# Designing a minibinder against immunity protein Imm1

The target is immunity protein Imm1 from Eubacteriales, possibly a single domain of it.

Target sequence: MLVCANNGNFPANDKDELKTALNAACGEIWLGEGTDSYPCMAILCCEDGASINYFESEGGTAYVSIGDKTRHGTIDVNIDGEVYQLSRGQIVPEEKILEIAEAFMNEMKLPECVEWEKI

Starting binder sequence: NPPMSRKDLLAVIYAFLNILVDPDSTFGDALEIIDFYASRHGREFLDFLDRVLDLYERRGLYDGFSDDQLRLARDIVAEVRRRRAAVEAAERQ

Predicted structure:
């Protein structure tokens, strides 16, 4: 699997490599078998954790992570000079990020360890 | 029309979130983005954006919006649906 970020592309073929790759990755982070492959996952990091988008196929079904549904409003994040606004309810806690990424790395399908909203 | 890239899909999701929550946004800001993606991806883009806007509504994004923000949101939804209907009509011949 490949961790693609604004500062480079990092191979990840086991949990230790994945952790190293995620720690090295800066900006907008993409997980997949390549730079344009499906399924793929975008990880948008913020202080509270991350918002995660999953894309099943080209032109196909997309998902967004569900975190704490009781959280309202948005949070601004700066990712490589670009400001994104993320819904607070989409944010999964930081400790869940590696678990979700590892599940995706191992099975190359929608991780079941977190809830998803279909777009 | 070529399919949307993964970066295009992500950009559409969050560009419209930014437009909807920023009180200084205008309908022209939204149209610029709609025109850009619709010219390149046609119906695929319009269908995806409609689903994105529906998601934001279902999740209560509009709770606490001003009257101006609500009007903008409705105008964007109406424009996307109008363009979808036009494309569908053209495809039926």
């Amino acid at each position: 699997m490949l961790v693609c970020a604004n500062n480079g592309n990092f191979p990840a073929n086991d949990k230790d490599e994945l952790k190293t790759a995620l720690n090295a990755a800066c900006g907008e982070i993409w997980l997949g078998e390549g730079t344009d492959s499906y399924p793929c996952m975008a990880i948008l990091c913020c202080e509270d954790g991350a918002s995660i988008n999953y894309f099943e196929s080209e032109g196909g079904t997309a998902y967004v992570s569900i975190g704490d549904k009781t959280r309202h409003g948005t949070i601004d994040v700066n990712i490589d000079g670009e400001v994104y606004q993320l819904s607070r309810g989409q944010i999964v806690p930081e400790e869940k990020i590696l678990e979700i990424a590892e599940a995706f790395m191992n099975e190359m399908k929608l991780p079941e360890c977190v809830e998803w909203e279909k777009i | 029309n070529p399919p949307m890239s993964r970066k295009d899909l992500l950009a559409v999701i969050y560009a419209f979130l930014n437009i909807l929550v920023d009180p200084d946004s205008t309908f022209g800001d939204a149209l610029e983005i709609i025109d850009f993606y619709a010219s390149r991806h046609g119906r695929e883009f319009l269908d995806f954006l409609d689903r994105v806007l529906d998601l934001y509504e279902r999740r209560g994004l509009y709770d606490g919006f001003s009257d101006d923000q609500l009007r903008l949101a409705r105008d964007i939804v109406a424009e996307v649906r109008r363009r979808r209907a036009a494309v569908e009509a053209a495809e039926r011949q």

None of these binders has been made or assayed, so every structure and every effect on binding is a computed prediction.

## Helix 1 and the target's strands

The first variant changes binder lysine 7 to proline, and the modelled interaction gets weaker. In helix 1, Lys7 forms a salt bridge with target Glu28 and rests against target Trp30. Proline, short and uncharged, only grazes both, which probably explains the loss. The starting design remains the parent sequence, the best so far and the basis for the next variant.

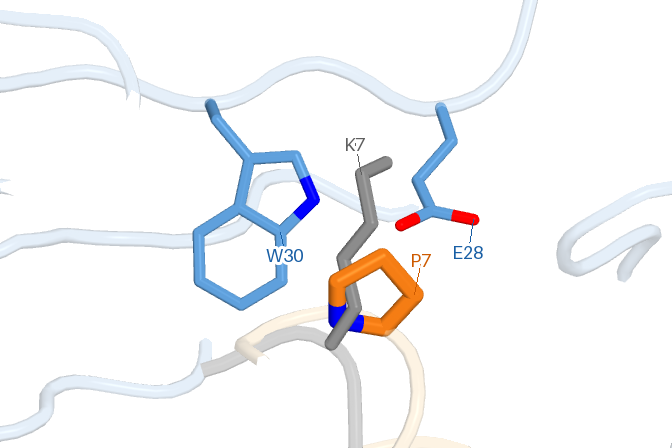
Lysine 7 to proline beside target Glu28 and Trp30, with the old side chain gray, the new one orange and target residues blue. Here and below, any dashes link polar atoms that lie close in one sampled model; some don't hold up in repeat predictions, and the text doesn't count them.

Changing serine 5 to threonine, leucine 9 to alanine and leucine 17 to aspartate together is predicted to impair binding severely. Thr5, like serine, only brushes target Tyr38, and Ala9 still meets target Phe55. Asp17 gives up leucine's packing on target Gln85 and Leu86. A short, charged side chain may suit that surface poorly, but its effect cannot be separated from the other two.

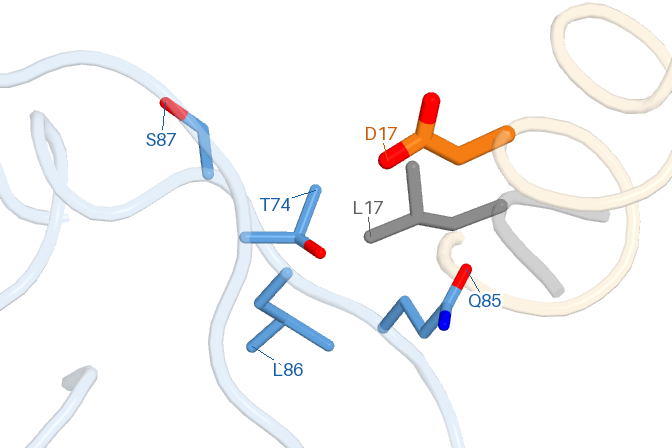
Leucine 17 to aspartate, with target Thr74, Gln85, Leu86 and Ser87.

## Helix 3 and the target's C-terminal end

With phenylalanine 48 changed to tyrosine, predicted affinity increases. Phe48, in helix 3, lies against target Ile119, whereas Tyr48 only skims target Phe55, Ala62 and Ile119. Nearby, binder Leu55 gains a contact with target Val64. The tyrosine's own contacts do not explain the improvement. This variant becomes the parent sequence.

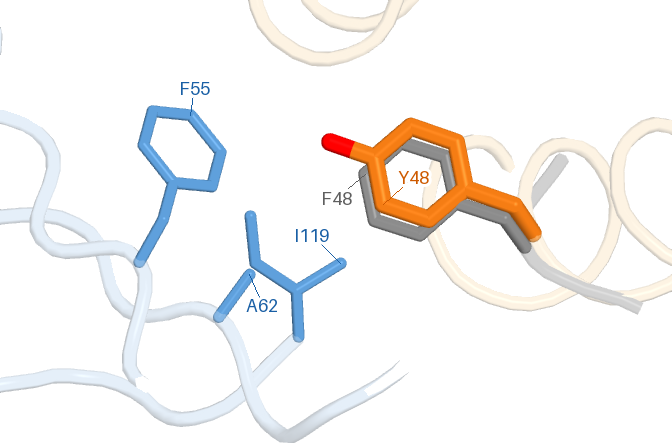
Phenylalanine 48 to tyrosine, with target Phe55, Ala62 and Ile119.

Leucine 55 to valine ranks lower. Binder Leu55 spans target Val64, Glu117 and Ile119, and the shorter valine no longer reaches Val64. This helix 3 position seems to need a nonpolar side chain with enough length, so leucine stays.

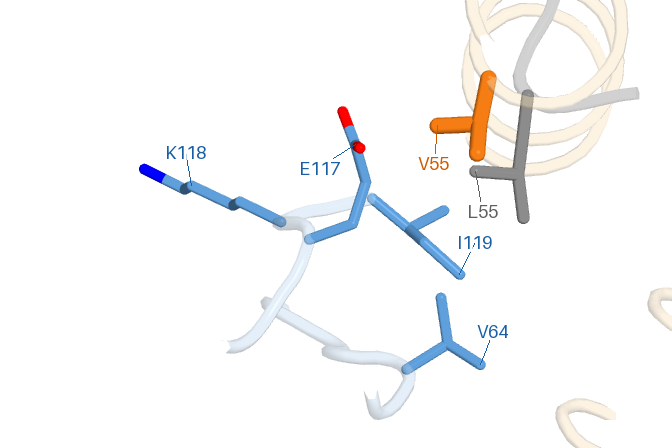
Leucine 55 to valine, with target Val64, Glu117, Lys118 and Ile119.

## Polar and aromatic contacts on both helices

The pair arginine 6 to serine and tyrosine 56 to phenylalanine is predicted to be harmful. At the start of helix 1, Arg6 lies along target Trp30, Thr35 and Cys40 and hydrogen-bonds to the backbone of Gly34 and Thr35. Ser6 contacts target Trp30, Tyr38 and Phe55 and makes a backbone hydrogen bond to Tyr38, but loses arginine's bonds. Neither residue at position 56 has a steady target contact, making position 6 the likelier, though unproven, cause. The pair is dropped.

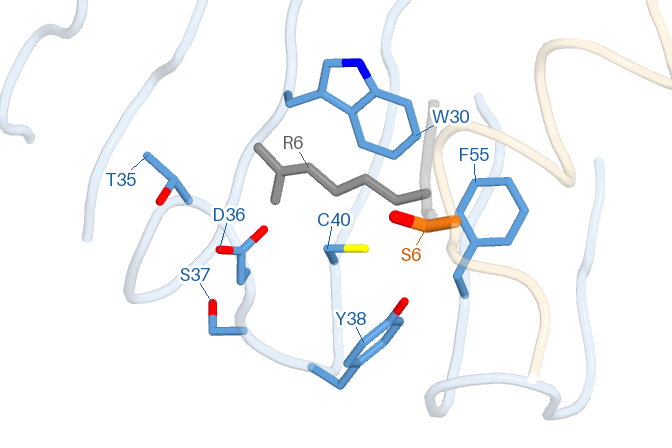
Arginine 6 to serine, with target residues including Trp30, Thr35, Tyr38 and Cys40.

When tyrosine 48 becomes aspartate, the modelled interaction gets much weaker. Tyrosine's light contacts vanish, and farther away binder Lys7 loses its salt bridge with target Glu28. The ring may help seat the helices, and a carboxylate is probably unwelcome beside this nonpolar patch of an acidic target.

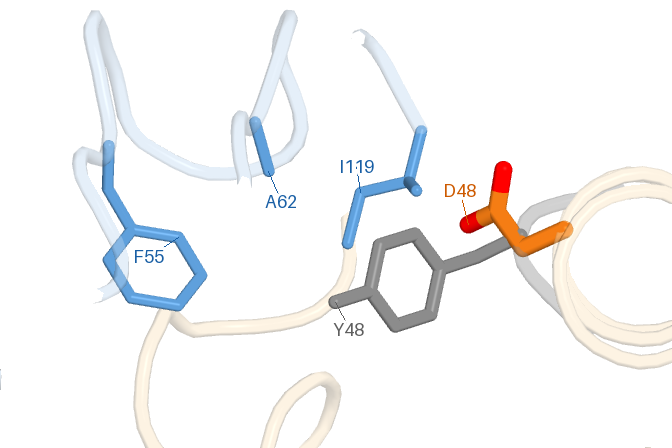
Tyrosine 48 to aspartate, with target Phe55, Ala62 and Ile119.

Predicted affinity decreases sharply with tyrosine 14 to valine. From the middle of helix 1, Tyr14 fits against target Leu44, Tyr84 and Leu86 and hydrogen-bonds to Ser51 and Asn53. Valine touches only Ile79 and Tyr84, and binder Leu10 loses contact with target Asn53 and Phe55. A small branched side chain apparently cannot fill the space the ring occupies.

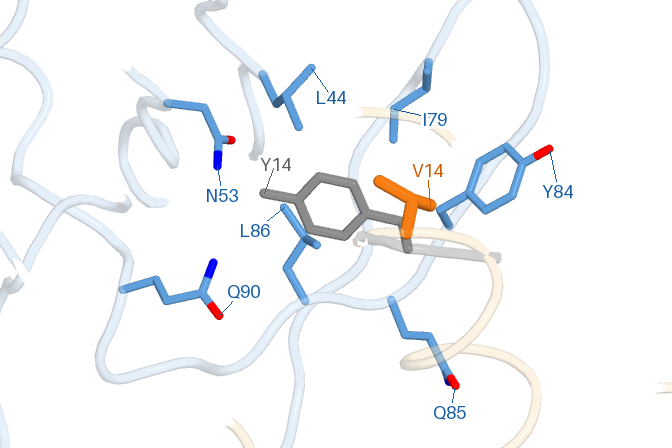
Tyrosine 14 to valine, with target residues including Leu44, Asn53, Ile79, Tyr84 and Leu86.

A variant combining isoleucine 13 to tyrosine with valine 52 to tryptophan ranks far lower. In the parent sequence, Ile13 in helix 1 sits against target Phe55 and Ile119, while Val52 in helix 3 just reaches Ile119. The variant yields no reliable binding pose, so its contacts cannot be read. Two larger rings may overcrowd this region.

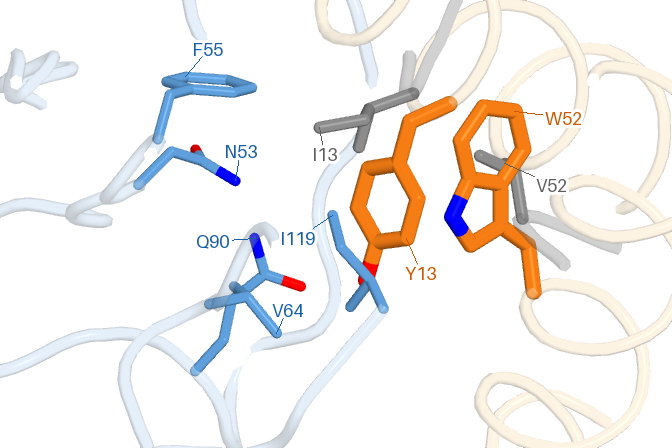
Isoleucine 13 to tyrosine and valine 52 to tryptophan, with target residues including Phe55, Val64 and Ile119.

Arginine 6 to lysine, lysine 7 to serine and aspartate 68 to glutamate are together predicted to be very harmful. Lys6 keeps much of arginine's role, including contact with target Trp30 and Cys40, though not the bond to Gly34. Position 68, in helix 4, has no steady target contact either way. Ser7 cannot form the salt bridge with target Glu28, a plausible but unisolated cause.

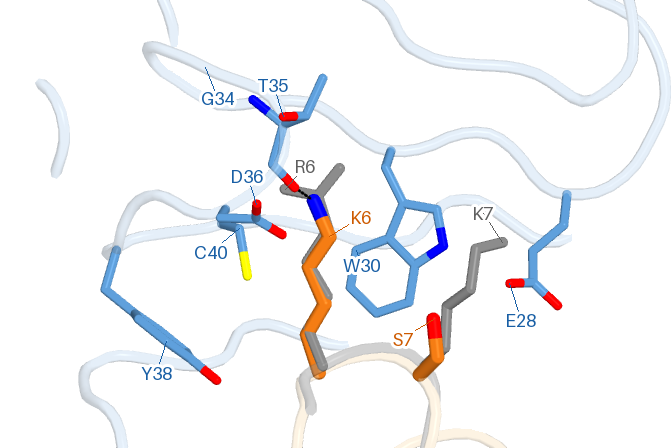
Arginine 6 to lysine and lysine 7 to serine, with target residues including Glu28, Trp30, Thr35 and Cys40.

Tyrosine 14 to isoleucine, paired with arginine 58 to tryptophan, is predicted to impair binding greatly. Ile14 retains target Leu44 and Tyr84 but loses Leu86 and tyrosine's hydrogen bonds. In helix 3, Trp58 merely leans on target Glu117, where arginine makes a salt bridge and also bonds to the Lys118 backbone. Either loss could matter, and the first echoes the valine result.

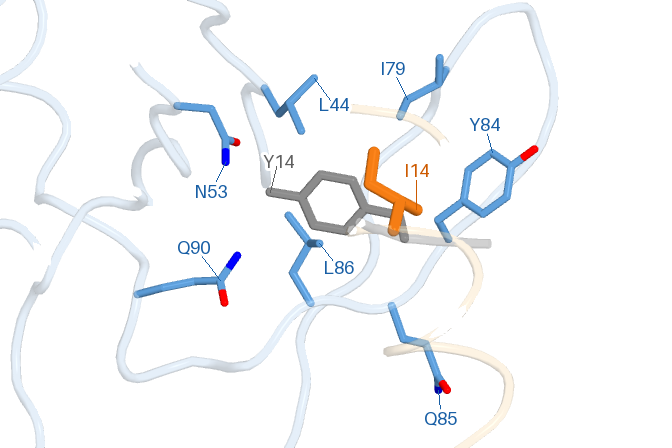
Tyrosine 14 to isoleucine, with target residues including Leu44, Asn53, Tyr84 and Leu86.

The modelled interaction also gets much weaker with serine 5 to glycine plus lysine 7 to leucine. Position 5 stays at the fringe of target Tyr38, while Leu7 contacts target Trp30 but offers Glu28 no charge. Every replacement for Lys7 removes this positive charge, suggesting that it matters, although glycine may also loosen the loop before the helix.

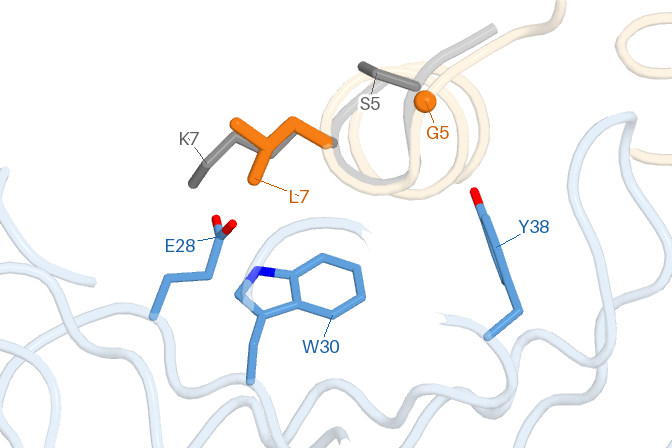
Lysine 7 to leucine and serine 5 to glycine, with target Glu28, Trp30 and Tyr38.

Arginine 51 to glutamate lowers predicted affinity steeply. From helix 3, Arg51 lies against target Ile119 and hydrogen-bonds to its backbone. Glutamate keeps the packing but cannot donate that bond. Ile119 ends the target chain shown, so its terminal carboxylate may also repel the new negative charge.

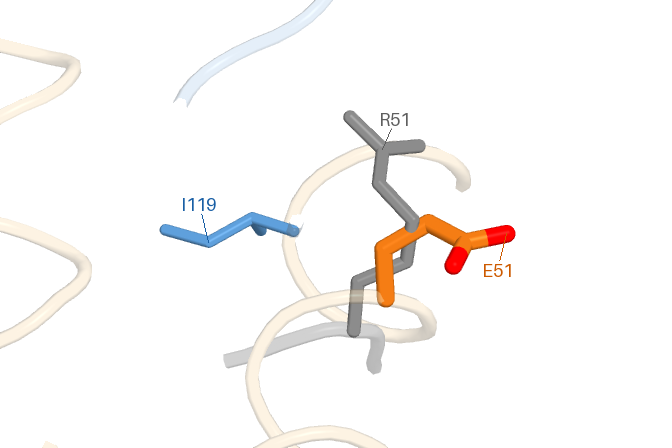
Arginine 51 to glutamate, with target Ile119.

## The central surface and its edges

Leucine 9 to phenylalanine ranks far below the parent sequence. The ring keeps leucine's contact with target Phe55 and adds Gly59, but binder Asn18 loses a hydrogen bond to the target Val83 backbone, and binder Leu55 leaves target Val64. Extra bulk on helix 1 may shift the whole binder, so a new local contact need not be a net gain.

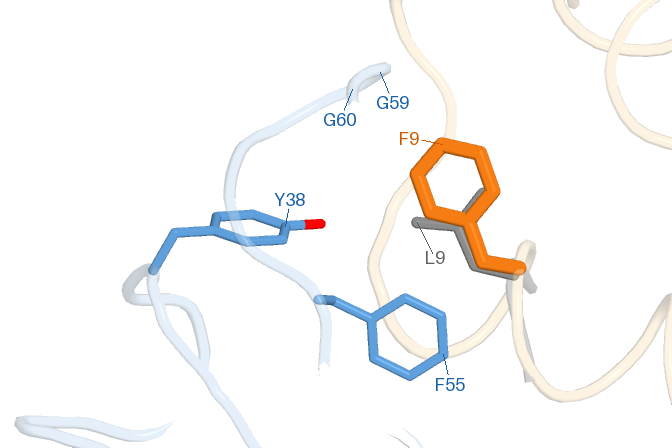
Leucine 9 to phenylalanine, with target Tyr38, Phe55, Gly59 and Gly60.

Leucine 17 to lysine together with leucine 55 to phenylalanine is predicted to improve binding. Leu17 lies against target Thr74 and Gln85, whereas lysine hydrogen-bonds to Ser87 and the Gln85 backbone, suiting this polar edge. Binder Phe55 keeps target Val64, Glu117 and Ile119 and adds Lys118. Binder Leu9 and Tyr48 now reach target Gly60, though Tyr14 loses its bond to target Asn53. Either substitution could account for the gain, and both enter the parent sequence.

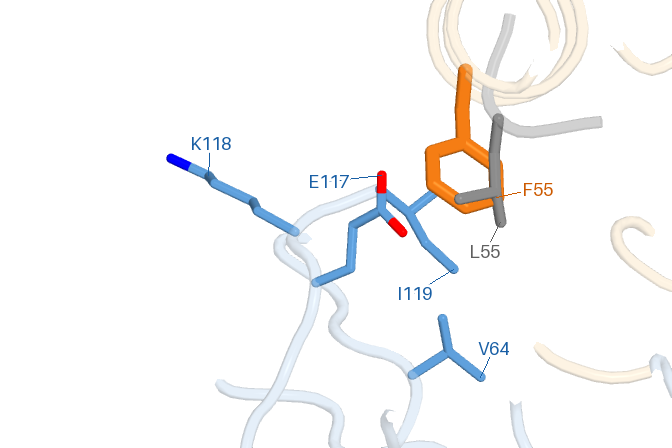
Leucine 55 to phenylalanine, with target Val64, Glu117, Lys118 and Ile119.

With valine 21 changed to leucine, the modelled interaction gets weaker. Val21, farther along helix 1, only grazes target Gln85, and leucine makes no steady contact. Binder Lys17 loses its hydrogen bonds to the target, so the effect may be indirect. Valine is kept.

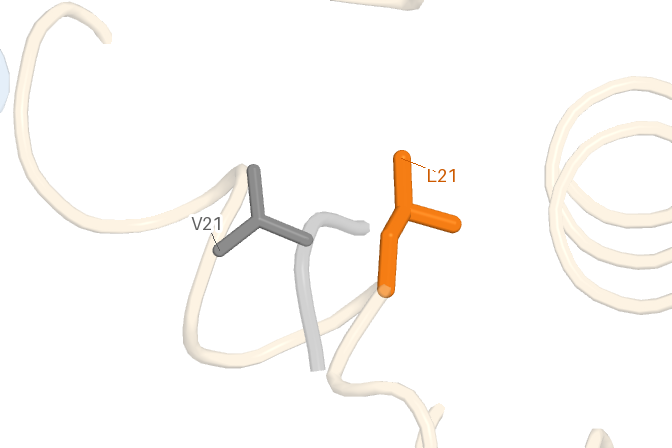
Valine 21 to leucine, with the old binder laid onto the new pose and no target residue close enough to draw.

## The binder's N-terminal end and helix 3

Serine 5 to threonine, arginine 6 to proline and arginine 59 to serine are together predicted to be helpful. Thr5 settles against target Asp36. Pro6 gives up arginine's hydrogen bonds but nestles among target Trp30, Asp36, Tyr38 and Cys40, and proline generally suits the first position of a helix. In helix 3, Ser59 loses arginine's salt bridge with target Glu117, while binder Arg58 regains one. No single substitution can be credited, and all three join the parent sequence.

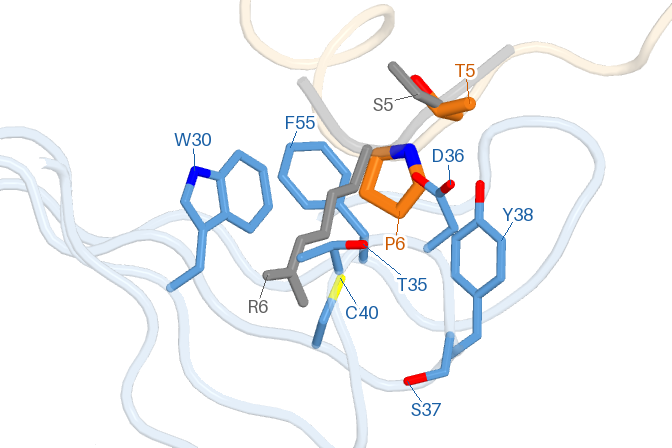
Arginine 6 to proline and serine 5 to threonine, with target residues including Trp30, Asp36, Tyr38 and Cys40.

Predicted affinity decreases greatly with proline 6 to histidine, arginine 51 to glutamine and phenylalanine 55 to glutamine. His6 keeps proline's partners and adds a bond to the target Ser37 backbone, but binder Pro3, Met4 and Thr5 lose target contacts. Gln51 preserves the bond that Arg51 now makes to the target Gly60 backbone, without the charge. Gln55 touches target Lys118 and Ile119 but loses Val64 and Glu117. Lost rigidity, charge or nonpolar packing could each contribute, and the variant is set aside.

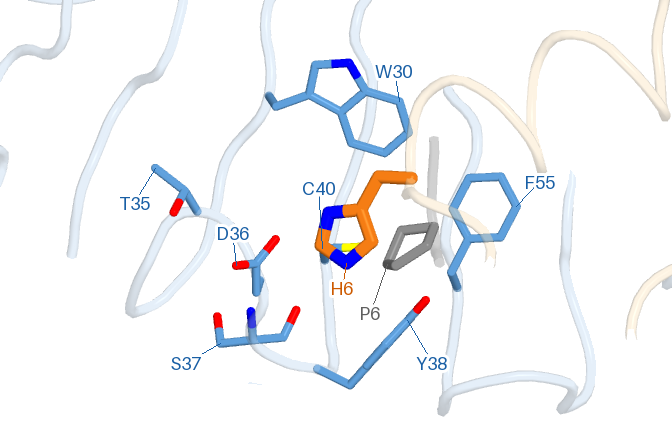
Proline 6 to histidine, with target residues including Trp30, Asp36, Ser37, Tyr38 and Cys40.

## What the target asks of a binder

The best design carries Thr5, Pro6, Lys17, Tyr48, Phe55 and Ser59 as its substitutions. It ranks far higher than the start, and its interface is predicted with confidence.

Final binder sequence: NPPMTPKDLLAVIYAFKNILVDPDSTFGDALEIIDFYASRHGREFLDYLDRVLDFYERSGLYDGFSDDQLRLARDIVAEVRRRRAAVEAAERQ

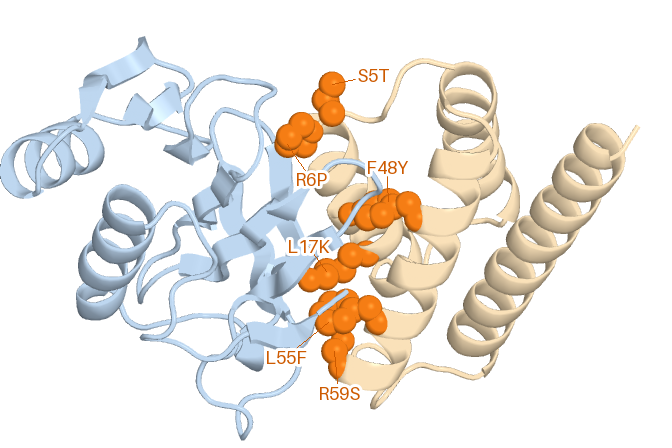
The whole final complex, with the target pale blue, the binder pale orange and side chains that differ from the start as orange spheres.

The predictions favor a nonpolar core on helix 1, with binder Leu9, Leu10 and Ile13 around target Phe55, and Tyr14 against target Leu44, Tyr84 and Leu86. Tyr14 makes no steady hydrogen bond in the final model, so its ring may matter most. At the ends of this surface, they favor Pro6 beside target Trp30 and Tyr38, and a long hydrogen-bond donor at position 17, though both arrive alongside other substitutions. Lysine remains preferred at position 7, even though its salt bridge is absent from the final model.

On helix 3, the predictions favor tyrosine at 48, a large nonpolar side chain at 55 that reaches target Val64, and arginines at 51 and 58, near target Gly60 and Glu117 respectively. They disfavor acidic residues at 48 and 51, a small side chain at 14 or 55, and extra bulk at 9 or 21. On the weaker evidence of combined substitutions, they also disfavor aspartate at 17 and large rings at 13 and 52.